Researcher: Which surface of Euplotes crassus replication factor A protein 3 does this nanobody cover?

Target: MSEEASRELFTPVLKEHLNDFSSSNVIFVGKVKSNDGRTLTLTDSNEDEVSITDFNGDSNITGFVEIRGVSSSDSSIEFKDITQYNSDFNLNQYEDMLKYGHKMNKDCLLP

Starting nanobody: EVQLVESGGGVVQPGGSLRLSCVASRITYSIHVMAWYRQTPGNQRDWLATIYYDGKSYYADSVKGRFTVSRDNAKNTVYLQMNSLRPEDTALYYCRDFFRGYWGQGTLVTVSS

The predicted pose of the binder on its target:
Amino acid sequence: MSEEASRELFTPVLKEHLNDFSSSNVIFVGKVKSNDGRTLTLTDSNEDEVSITDFNGDSNITGFVEIRGVSSSDSSIEFKDITQYNSDFNLNQYEDMLKYGHKMNKDCLLP
Amino acid sequence: EVQLVESGGGVVQPGGSLRLSCVASRITYSIHVMAWYRQTPGNQRDWLATIYYDGKSYYADSVKGRFTVSRDNAKNTVYLQMNSLRPEDTALYYCRDFFRGYWGQGTLVTVSS
């Protein structure tokens, strides 16, 4: 089928997982803290920072965003794509959901 | 490759109910985590609910108490029961194989009188 040739797999992660997924495609959700035109800085629910490098999206982006990219360190992701969430998004609730998934079911991490 | 197909969308009056379905096919594994999202025109895609293989579910505050996610593992199908629908629920609804990032094509829900 046509979709098989273009499909990339991404693993949703918390900041604490970034180093374990180095060089792998990840999904990270956080709150925008700053954007200097090349680097978008997000925070998790603990106010810890994750840098999105090579960012080329909307310079006015704010609020909660989903980043798809390549984990490049324990606190950085190389940018591929972005989806903005509504301002009433509950980051803590989302992160609790991810903690359950990473803890309970390693099959979620396999292709 | 995985193929996800949403269905059950339509036009409904405020206060009404709809049940969406998401069928996964062409998989060689049990889909462990499925999620529902929605997107309105000109706006962002929002996470609504996630359900794990064992039935544990998580909901965004905006839909908690009105929407219920469920699954039938034998049919590789996940459902979203939407009750007490409001005009702001009008959106294109997507399912997703959450930890693998596969998306469906979406099913449109319109809530209007």
């Amino acid at each position: 089928m046509s979709e098989e040739a273009s499909r990339e797999l991404f693993t949703p992660v918390l900041k604490e997982h970034l180093n374990d997924f180095s060089s792998s495609n990840v999904i990270f959700v956080g709150k925008v803290k700053s954007n200097d035109g090349r680097t978008l800085t997000l925070t998790d629910s603990n106010e810890d920072e994750v840098s999105i490098t090579d960012f080329n999206g909307d310079s006015n982006i704010t609020g909660f965003v989903e980043i798809r990219g390549v984990s490049s360190s324990d606190s950085s992701i190389e940018f591929k794509d972005i989806t903005q969430y509504n301002s009433d998004f509950n980051l803590n609730q989302y992160e609790d959901m991810l903690k359950y998934g990473h803890k309970m079911n390693k099959d979620c991490l396999l292709p | 490759e995985v193929q996800l197909v949403e269905s059950g969308g339509g036009v409904v009056q405020p206060g009404g109910s709809l049940r969406l379905s998401c069928v996964a096919s062409r998989i060689t594994y049990s889909i462990h985590v499925m999620a529902w999202y929605r997107q309105t025109p000109g706006n962002q895609r929002d996470w609504l609910a996630t359900i794990y293989y064992d039935g544990k579910s998580y909901y965004a505050d905006s839909v908690k108490g009105r929407f219920t996610v469920s699954r039938d593992n034998a049919k590789n199908t996940v459902y979203l029961q939407m009750n007490s629908l409001r005009p702001e629920d009008t959106a294109l609804y997507y399912c997703r194989d959450f930890f693998r990032g596969y998306w469906g094509q979406g099913t449109l829900v319109t809530v209007s009188s």

Modeller: It covers a largely hydrophobic helical face around target Met97 and Tyr100, neighbouring strands, and parts of both termini. Numbering is sequential along each chain, not by antibody convention. All structures and binding effects here are inferred by computation, not observed.

Researcher: Binder Tyr52 touches target Met97, Tyr100 and Gly101, with hydrogen bonds to the helix backbone; binder Tyr58 touches the first two. Does editing both to Phe strengthen binding?

Modeller: Yes, stronger binding is predicted, making this the parent for further edits. These CDR2 rings add target Met104 and Asp96 respectively. Hydrophobic packing apparently outweighs the lost hydrogen bonds.

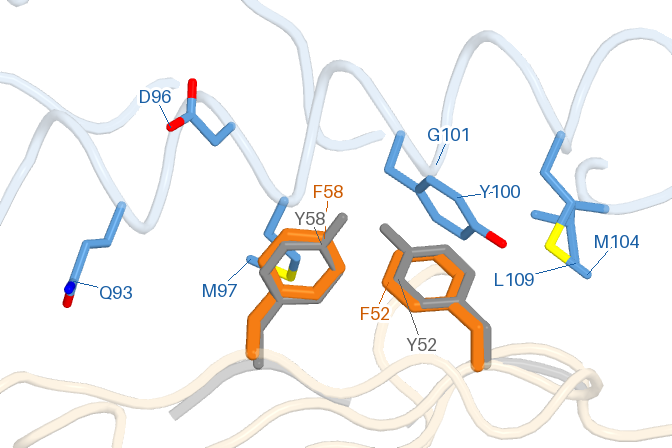
Tyr52 and Tyr58 to Phe near target Met97 and Tyr100, with old side chains gray, new ones orange and target residues blue. Only one of the repeated predictions is pictured each time, with dashes for its possible hydrogen bonds; the discussion ignores those that don't recur across predictions.

Researcher: Binder Asp54 hydrogen-bonds to target Tyr100, and binder Lys56 rests against it. What is the impact of Asp54 to Tyr with Lys56 to Val?

Modeller: Predicted binding strength decreases, so the parent stays. Val56 keeps its contact, but Tyr54 finds no steady partner, perhaps leaving the lost bond uncompensated.

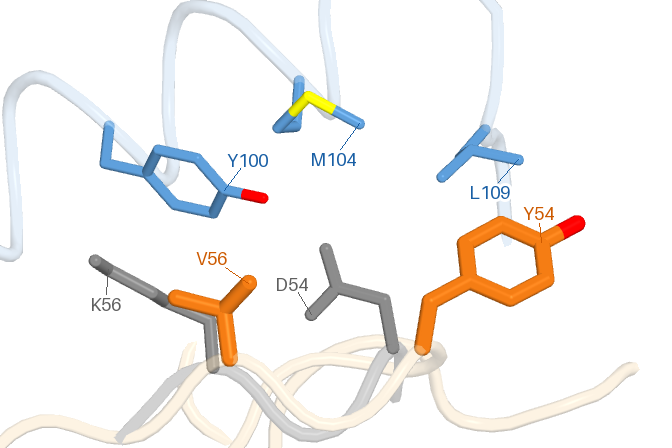
Asp54 to Tyr and Lys56 to Val near target Tyr100.

Researcher: In CDR3, Phe98 nestles among target Pro12, Tyr94, Met97 and Leu98. How would binding shift with Phe98 to Leu, plus Asp54 to Lys beside target Tyr100?

Modeller: It is not expected to shift much, and the parent stays. Binder Leu98 keeps only target Pro12, while Lys54 grazes target Asp107. New packing elsewhere, on target Cys108 and Leu109, may compensate.

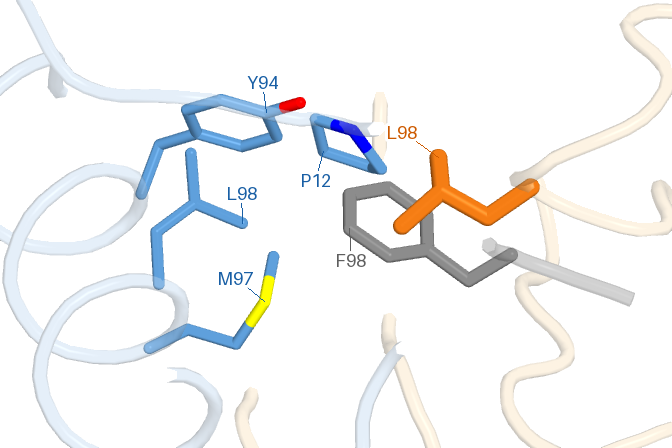
Phe98 to Leu near target Pro12 and Tyr94.

Researcher: Binder Phe58 and Phe98 both touch target Met97. Each to Tyr: keep or toss?

Modeller: Toss; modelled binding worsens. Tyr98 hydrogen-bonds to target Tyr94 but leaves target Met97 and Leu98, and Tyr58 loses target Asp96. Hydroxyls may suit this greasy face poorly.

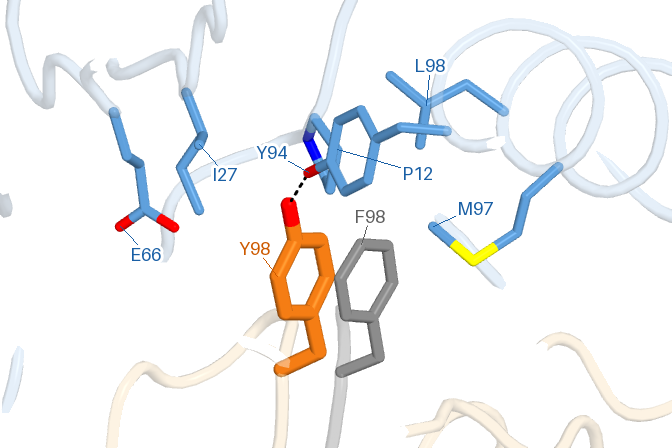
Phe98 to Tyr near target Ile27 and Tyr94.

Researcher: Binder Phe52 lies along the target helix, while Arg100 grazes target Leu9 and Pro111. Would Phe52 to Glu with Arg100 to Phe make a stronger or weaker candidate?

Modeller: Far weaker, by prediction. No reliable pose emerges, so contacts cannot explain it, though a charge against that hydrophobic surface is plausibly costly.

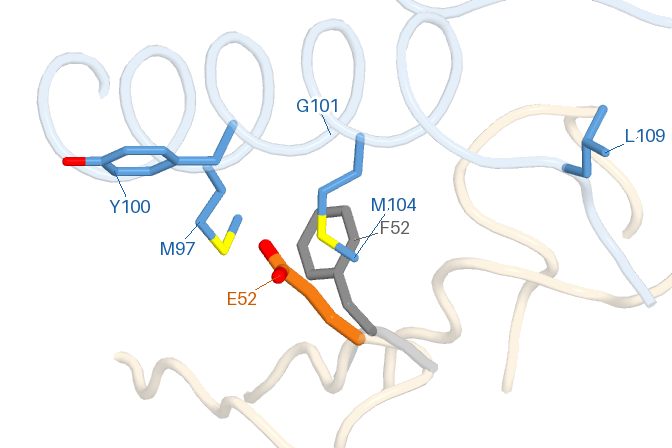
Phe52 to Glu near target Met97 and Tyr100.

Researcher: Does Phe52 to Ile, on that same helix, strengthen binding alongside Tyr59 to Phe, where the tyrosine skims target Gln93?

Modeller: No, computed binding weakens greatly, again without a trustworthy pose. Branched isoleucine may be a poor substitute for a flat ring, but neither edit is isolated.

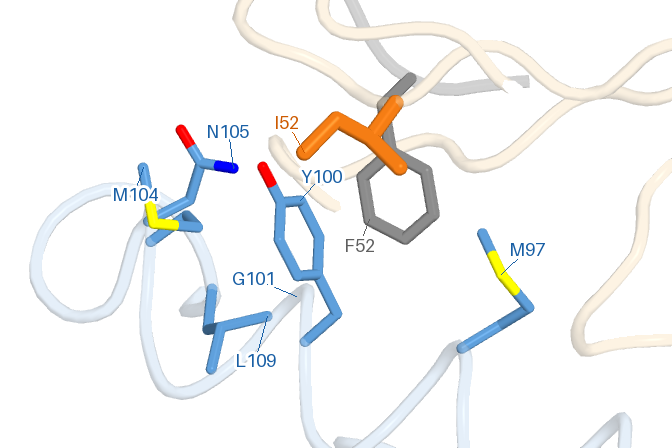
Phe52 to Ile near target Tyr100 and Gly101.

Researcher: The parent's Phe99 only brushes target Pro12, and its Asp54 bonds to target Tyr100. What do Phe99 to Ile and Asp54 to Lys do?

Modeller: Predicted binding strength decreases. Ile99 touches target Leu109 and makes a backbone hydrogen bond with target Phe10, while Lys54 has no steady partner. The pose shifts, possibly offsetting the new contacts.

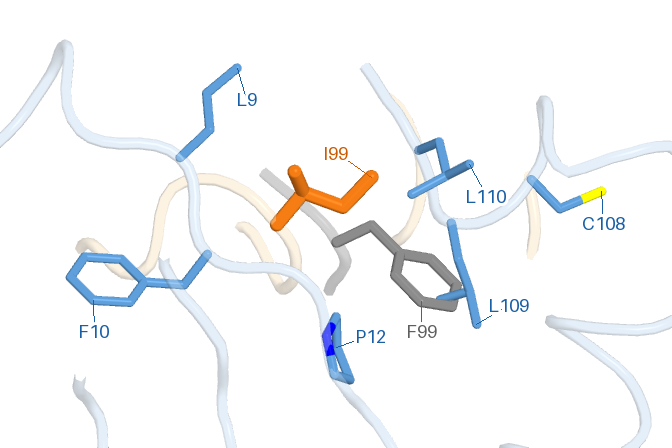
Phe99 to Ile near target Phe10 and Leu109.

Researcher: In CDR1, His32 rests on target Cys108. How would binding shift with His32 to Glu, plus Phe99 to Ser beside target Pro12?

Modeller: It is expected to strengthen, and this becomes the parent. Glu32 keeps its contact, while Ser99 hydrogen-bonds to the backbone of target Cys108 and Leu109. A small polar side chain may suit that exposed backbone, though either edit could contribute.

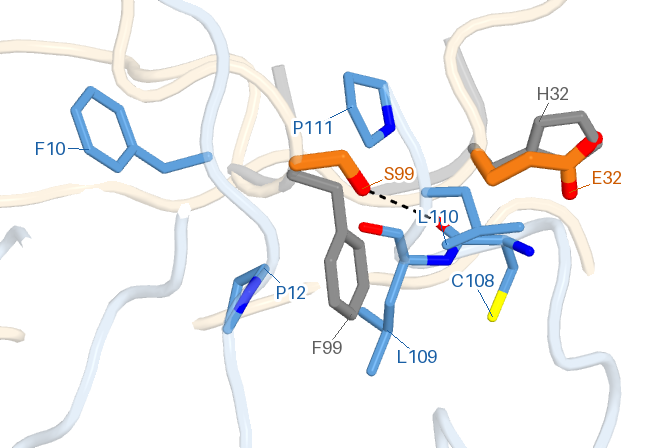
Phe99 to Ser and His32 to Glu near target Cys108 and Leu109.

Researcher: Binder Thr50 touches target Met97, and Arg100 now lies against target Leu9 and Pro111. Thr50 to Ile with Arg100 to Leu: keep or toss?

Modeller: Toss; predicted binding worsens. Leu100 keeps only target Leu9. Ile50 still meets target Met97, but binder Trp47 no longer does, suggesting crowding around the methionine.

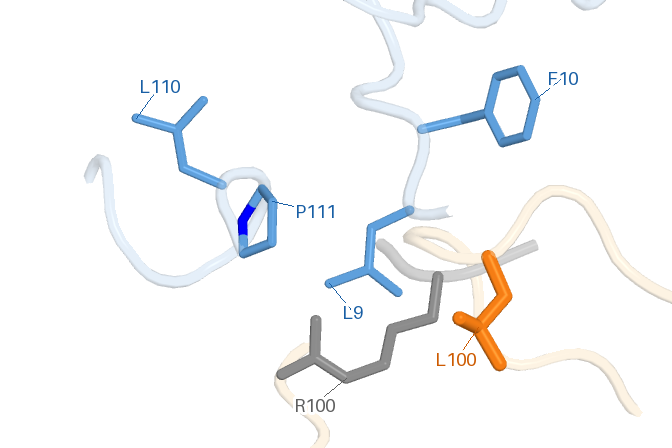
Arg100 to Leu near target Leu9 and Pro111.

Researcher: Binder Lys56 and Phe58 both lean on target Tyr100. Would Lys56 to Ser with Phe58 to Asn be stronger or weaker?

Modeller: Much weaker, the prediction suggests. The pose moves, Ser56 scarcely reaches that tyrosine, and Asn58 sits on target Gln93 and Met97. Short polar side chains probably cover the target's ring poorly.

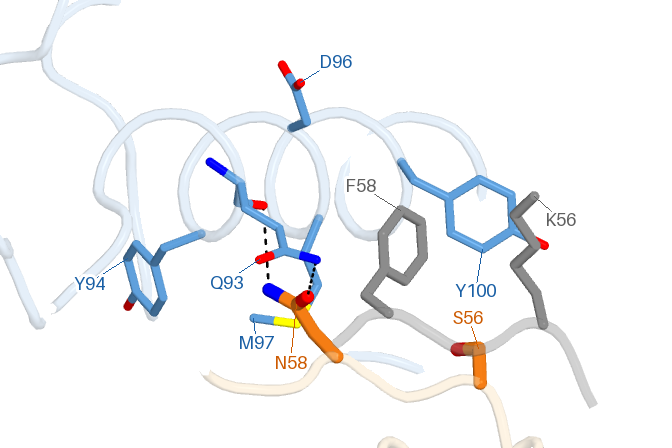
Phe58 to Asn and Lys56 to Ser near target Met97 and Tyr100.

Researcher: Binder Phe52 spans target Met97 to Cys108, and Ser99 bonds to the target's backbone. Does Phe52 to Leu with Ser99 to Tyr strengthen binding?

Modeller: No, modelled binding weakens sharply. Tyr99 hydrogen-bonds to the backbone of target Leu109 and Leu110, but Leu52 retains only target Cys108. Contacts at the tail apparently cannot replace the grip on the helix.

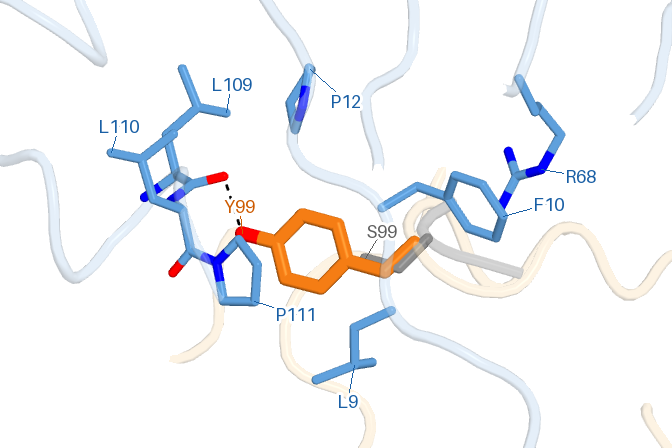
Ser99 to Tyr near target Leu109 and Leu110, with the old binder laid onto the new pose.

Researcher: Binder Asp54 bonds to target Tyr100, and Tyr102 just reaches target Arg7. What is the impact of Asp54 to Leu with Tyr102 to Trp?

Modeller: Predicted binding strength increases, and both edits enter the parent. Leu54 has no steady contact, but Trp102 lies against target Arg7 and hydrogen-bonds to the backbone of target Glu8. Binder Val2 and Arg100 add bonds nearby, so the larger ring may help secure the target's N-terminal loop.

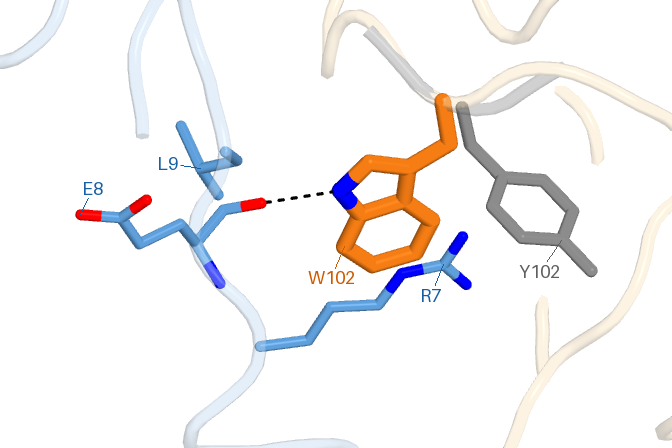
Tyr102 to Trp near target Arg7 and Glu8.

Researcher: Binder Arg96 forms a salt bridge with target Glu66, close to target Arg68; binder Tyr29 has no steady contact. How would binding shift with Arg96 to Asp and Tyr29 to Val?

Modeller: It is expected to weaken greatly. Val29 stays unengaged, and Asp96 merely grazes target Arg68. Binder Arg45 takes over the bridge, but an acid near target Glu66 is probably unfavorable.

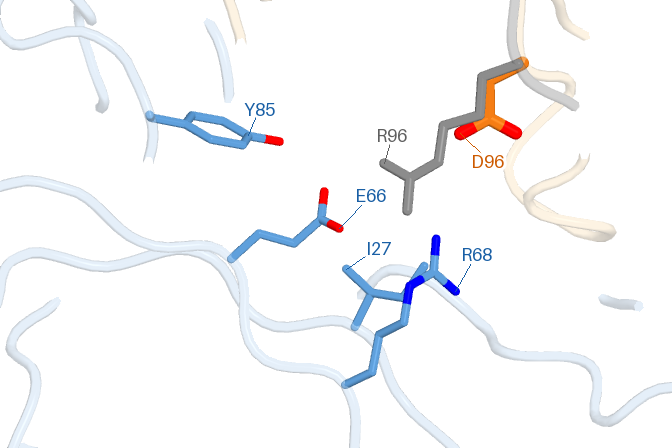
Arg96 to Asp near target Glu66 and Arg68.

Researcher: Arg96 to Lys at that bridge, with Phe58 to Asn where the ring covers target Met97 and Tyr100: keep or toss?

Modeller: Toss; computed binding is far worse, with no dependable pose to explain it. Asn58 appears in an earlier losing step too, so lysine cannot be blamed alone.

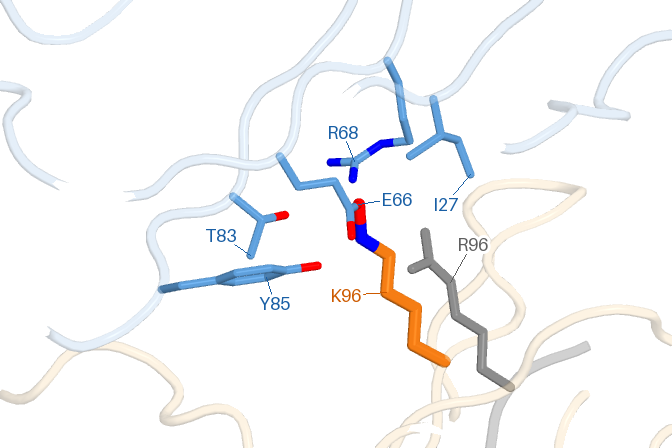
Arg96 to Lys near target Glu66.

Researcher: Binder Tyr29 still lacks a partner, and Thr50 meets target Met97. Would Tyr29 to Lys with Thr50 to Ile be stronger or weaker?

Modeller: Far weaker, by prediction. Lys29 finds no partner and Ile50 keeps the methionine, but the pose shifts and binder Arg45 loses its backbone bond to target Gln84. Extra bulk at 50 may disturb the fit.

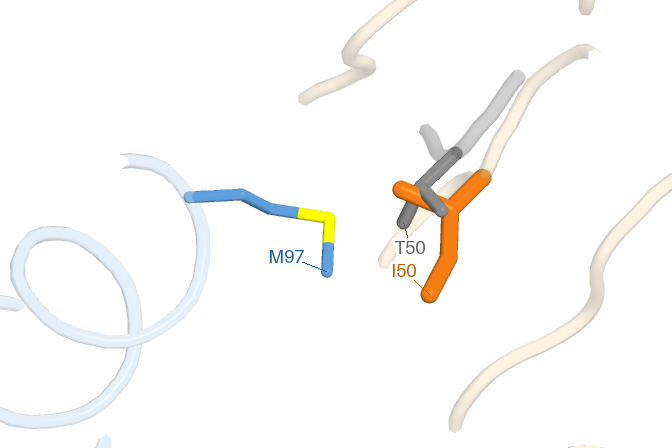
Thr50 to Ile near target Met97.

Researcher: Binder Phe52 covers target Met97, Tyr100 and Gly101; Ser99 touches target Leu109. Does Phe52 to Trp with Ser99 to Ile strengthen binding?

Modeller: No, predicted binding falls steeply. Trp52 trades target Met97 for Leu109, and Ile99 reaches target Phe10, Pro12 and Pro111. The larger side chains seem to push the binder out of position.

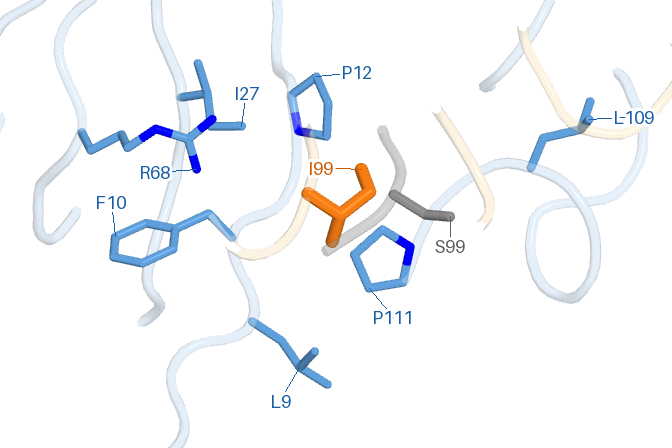
Ser99 to Ile near target Phe10 and Pro12.

Researcher: Binder Tyr59 bonds through its backbone to target Gln93, and binder Gly101 skims target Phe10 and Ile27. What do Tyr59 to Arg and Gly101 to Gln do?

Modeller: Modelled binding strength decreases greatly. Arg59 loses the bond. Gln101 presses on both target neighbours, but binder Arg100 and Trp102 lose their bonds to the N-terminal loop, perhaps because glutamine wedges it away.

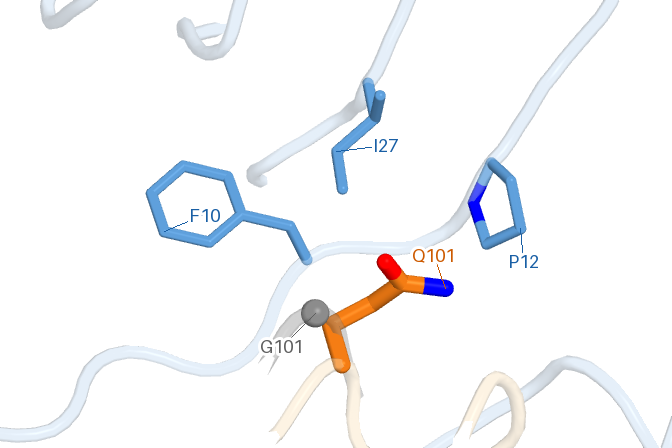
Gly101 to Gln near target Phe10 and Ile27.

Researcher: Binder Phe98 holds its four hydrophobic partners, and Ser99 touches target Leu109. How would binding shift with Phe98 to Leu and Ser99 to Phe?

Modeller: It is expected to weaken greatly. Binder Leu98 keeps only target Pro12 and Met97, and Phe99 gains no partner. An earlier parent tolerates this pairing alongside Lys54, so the cost may lie in losing serine, or depend on context.

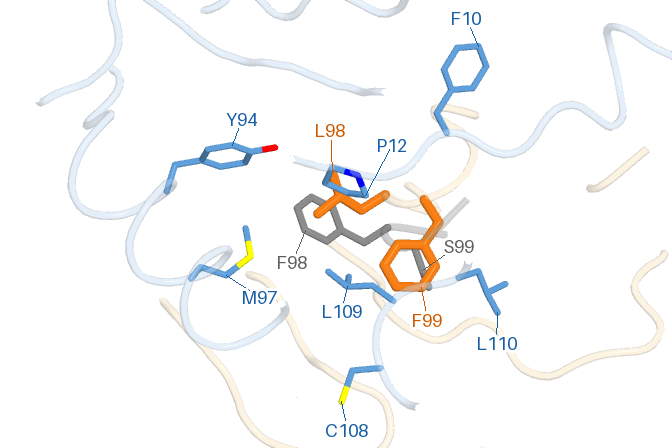
Ser99 to Phe and Phe98 to Leu near target Pro12 and Leu109.

Researcher: Arg96 to Gly at the bridge to target Glu66, with Phe98 to Trp in that hydrophobic patch: keep or toss?

Modeller: Toss; predicted binding is much worse. Gly96 makes no steady contact, Trp98 exchanges target Tyr94 for Leu109, and binder Tyr37 leaves target Tyr85. Losing the arginine and enlarging the ring could both contribute.

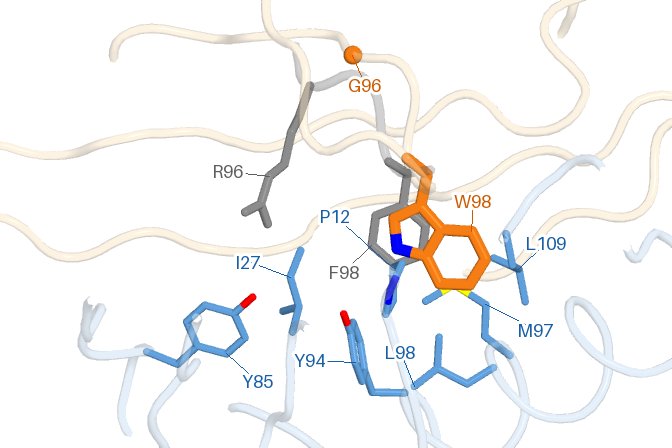
Phe98 to Trp and Arg96 to Gly near target Tyr85 and Tyr94.

Researcher: Which design is best overall?

Modeller: The one carrying His32 to Glu, Tyr52 to Phe, Asp54 to Leu, Tyr58 to Phe, Phe99 to Ser and Tyr102 to Trp. Its predicted binding is far better than the start's, with a confidently modelled interface.

Final nanobody: EVQLVESGGGVVQPGGSLRLSCVASRITYSIEVMAWYRQTPGNQRDWLATIFYLGKSFYADSVKGRFTVSRDNAKNTVYLQMNSLRPEDTALYYCRDFSRGWWGQGTLVTVSS

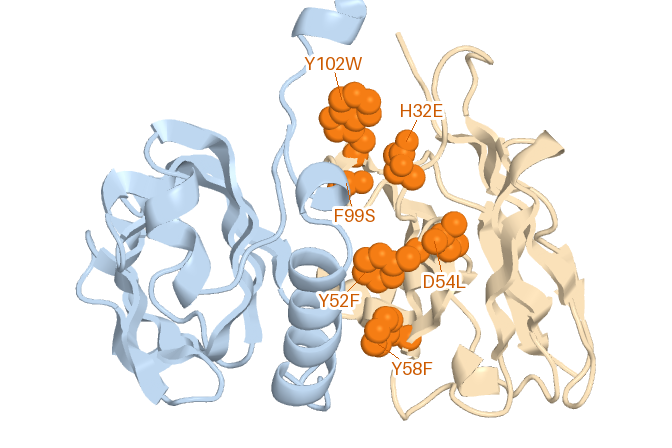
The final complex, with the target pale blue, the binder pale orange and side chains that differ from the start as orange spheres.

Researcher: What does this target want from a binder?

Modeller: The predictions favor phenylalanines at binder positions 52 and 58 over the helix, and Phe98 in the hydrophobic patch, though leucine there is tolerated once. They favor Arg96 opposite target Glu66, small polar Ser99 beside the target's tail, and Trp102 along its N-terminal loop. Binder position 54 needs no hydrogen bond.

They disfavor replacing Phe52 with charged, aliphatic or larger side chains, short polar residues at 56 and 58, losing Arg96, and added bulk at binder positions 50, 99 and 101. Every step pairs two edits, so each single-position preference remains an inference.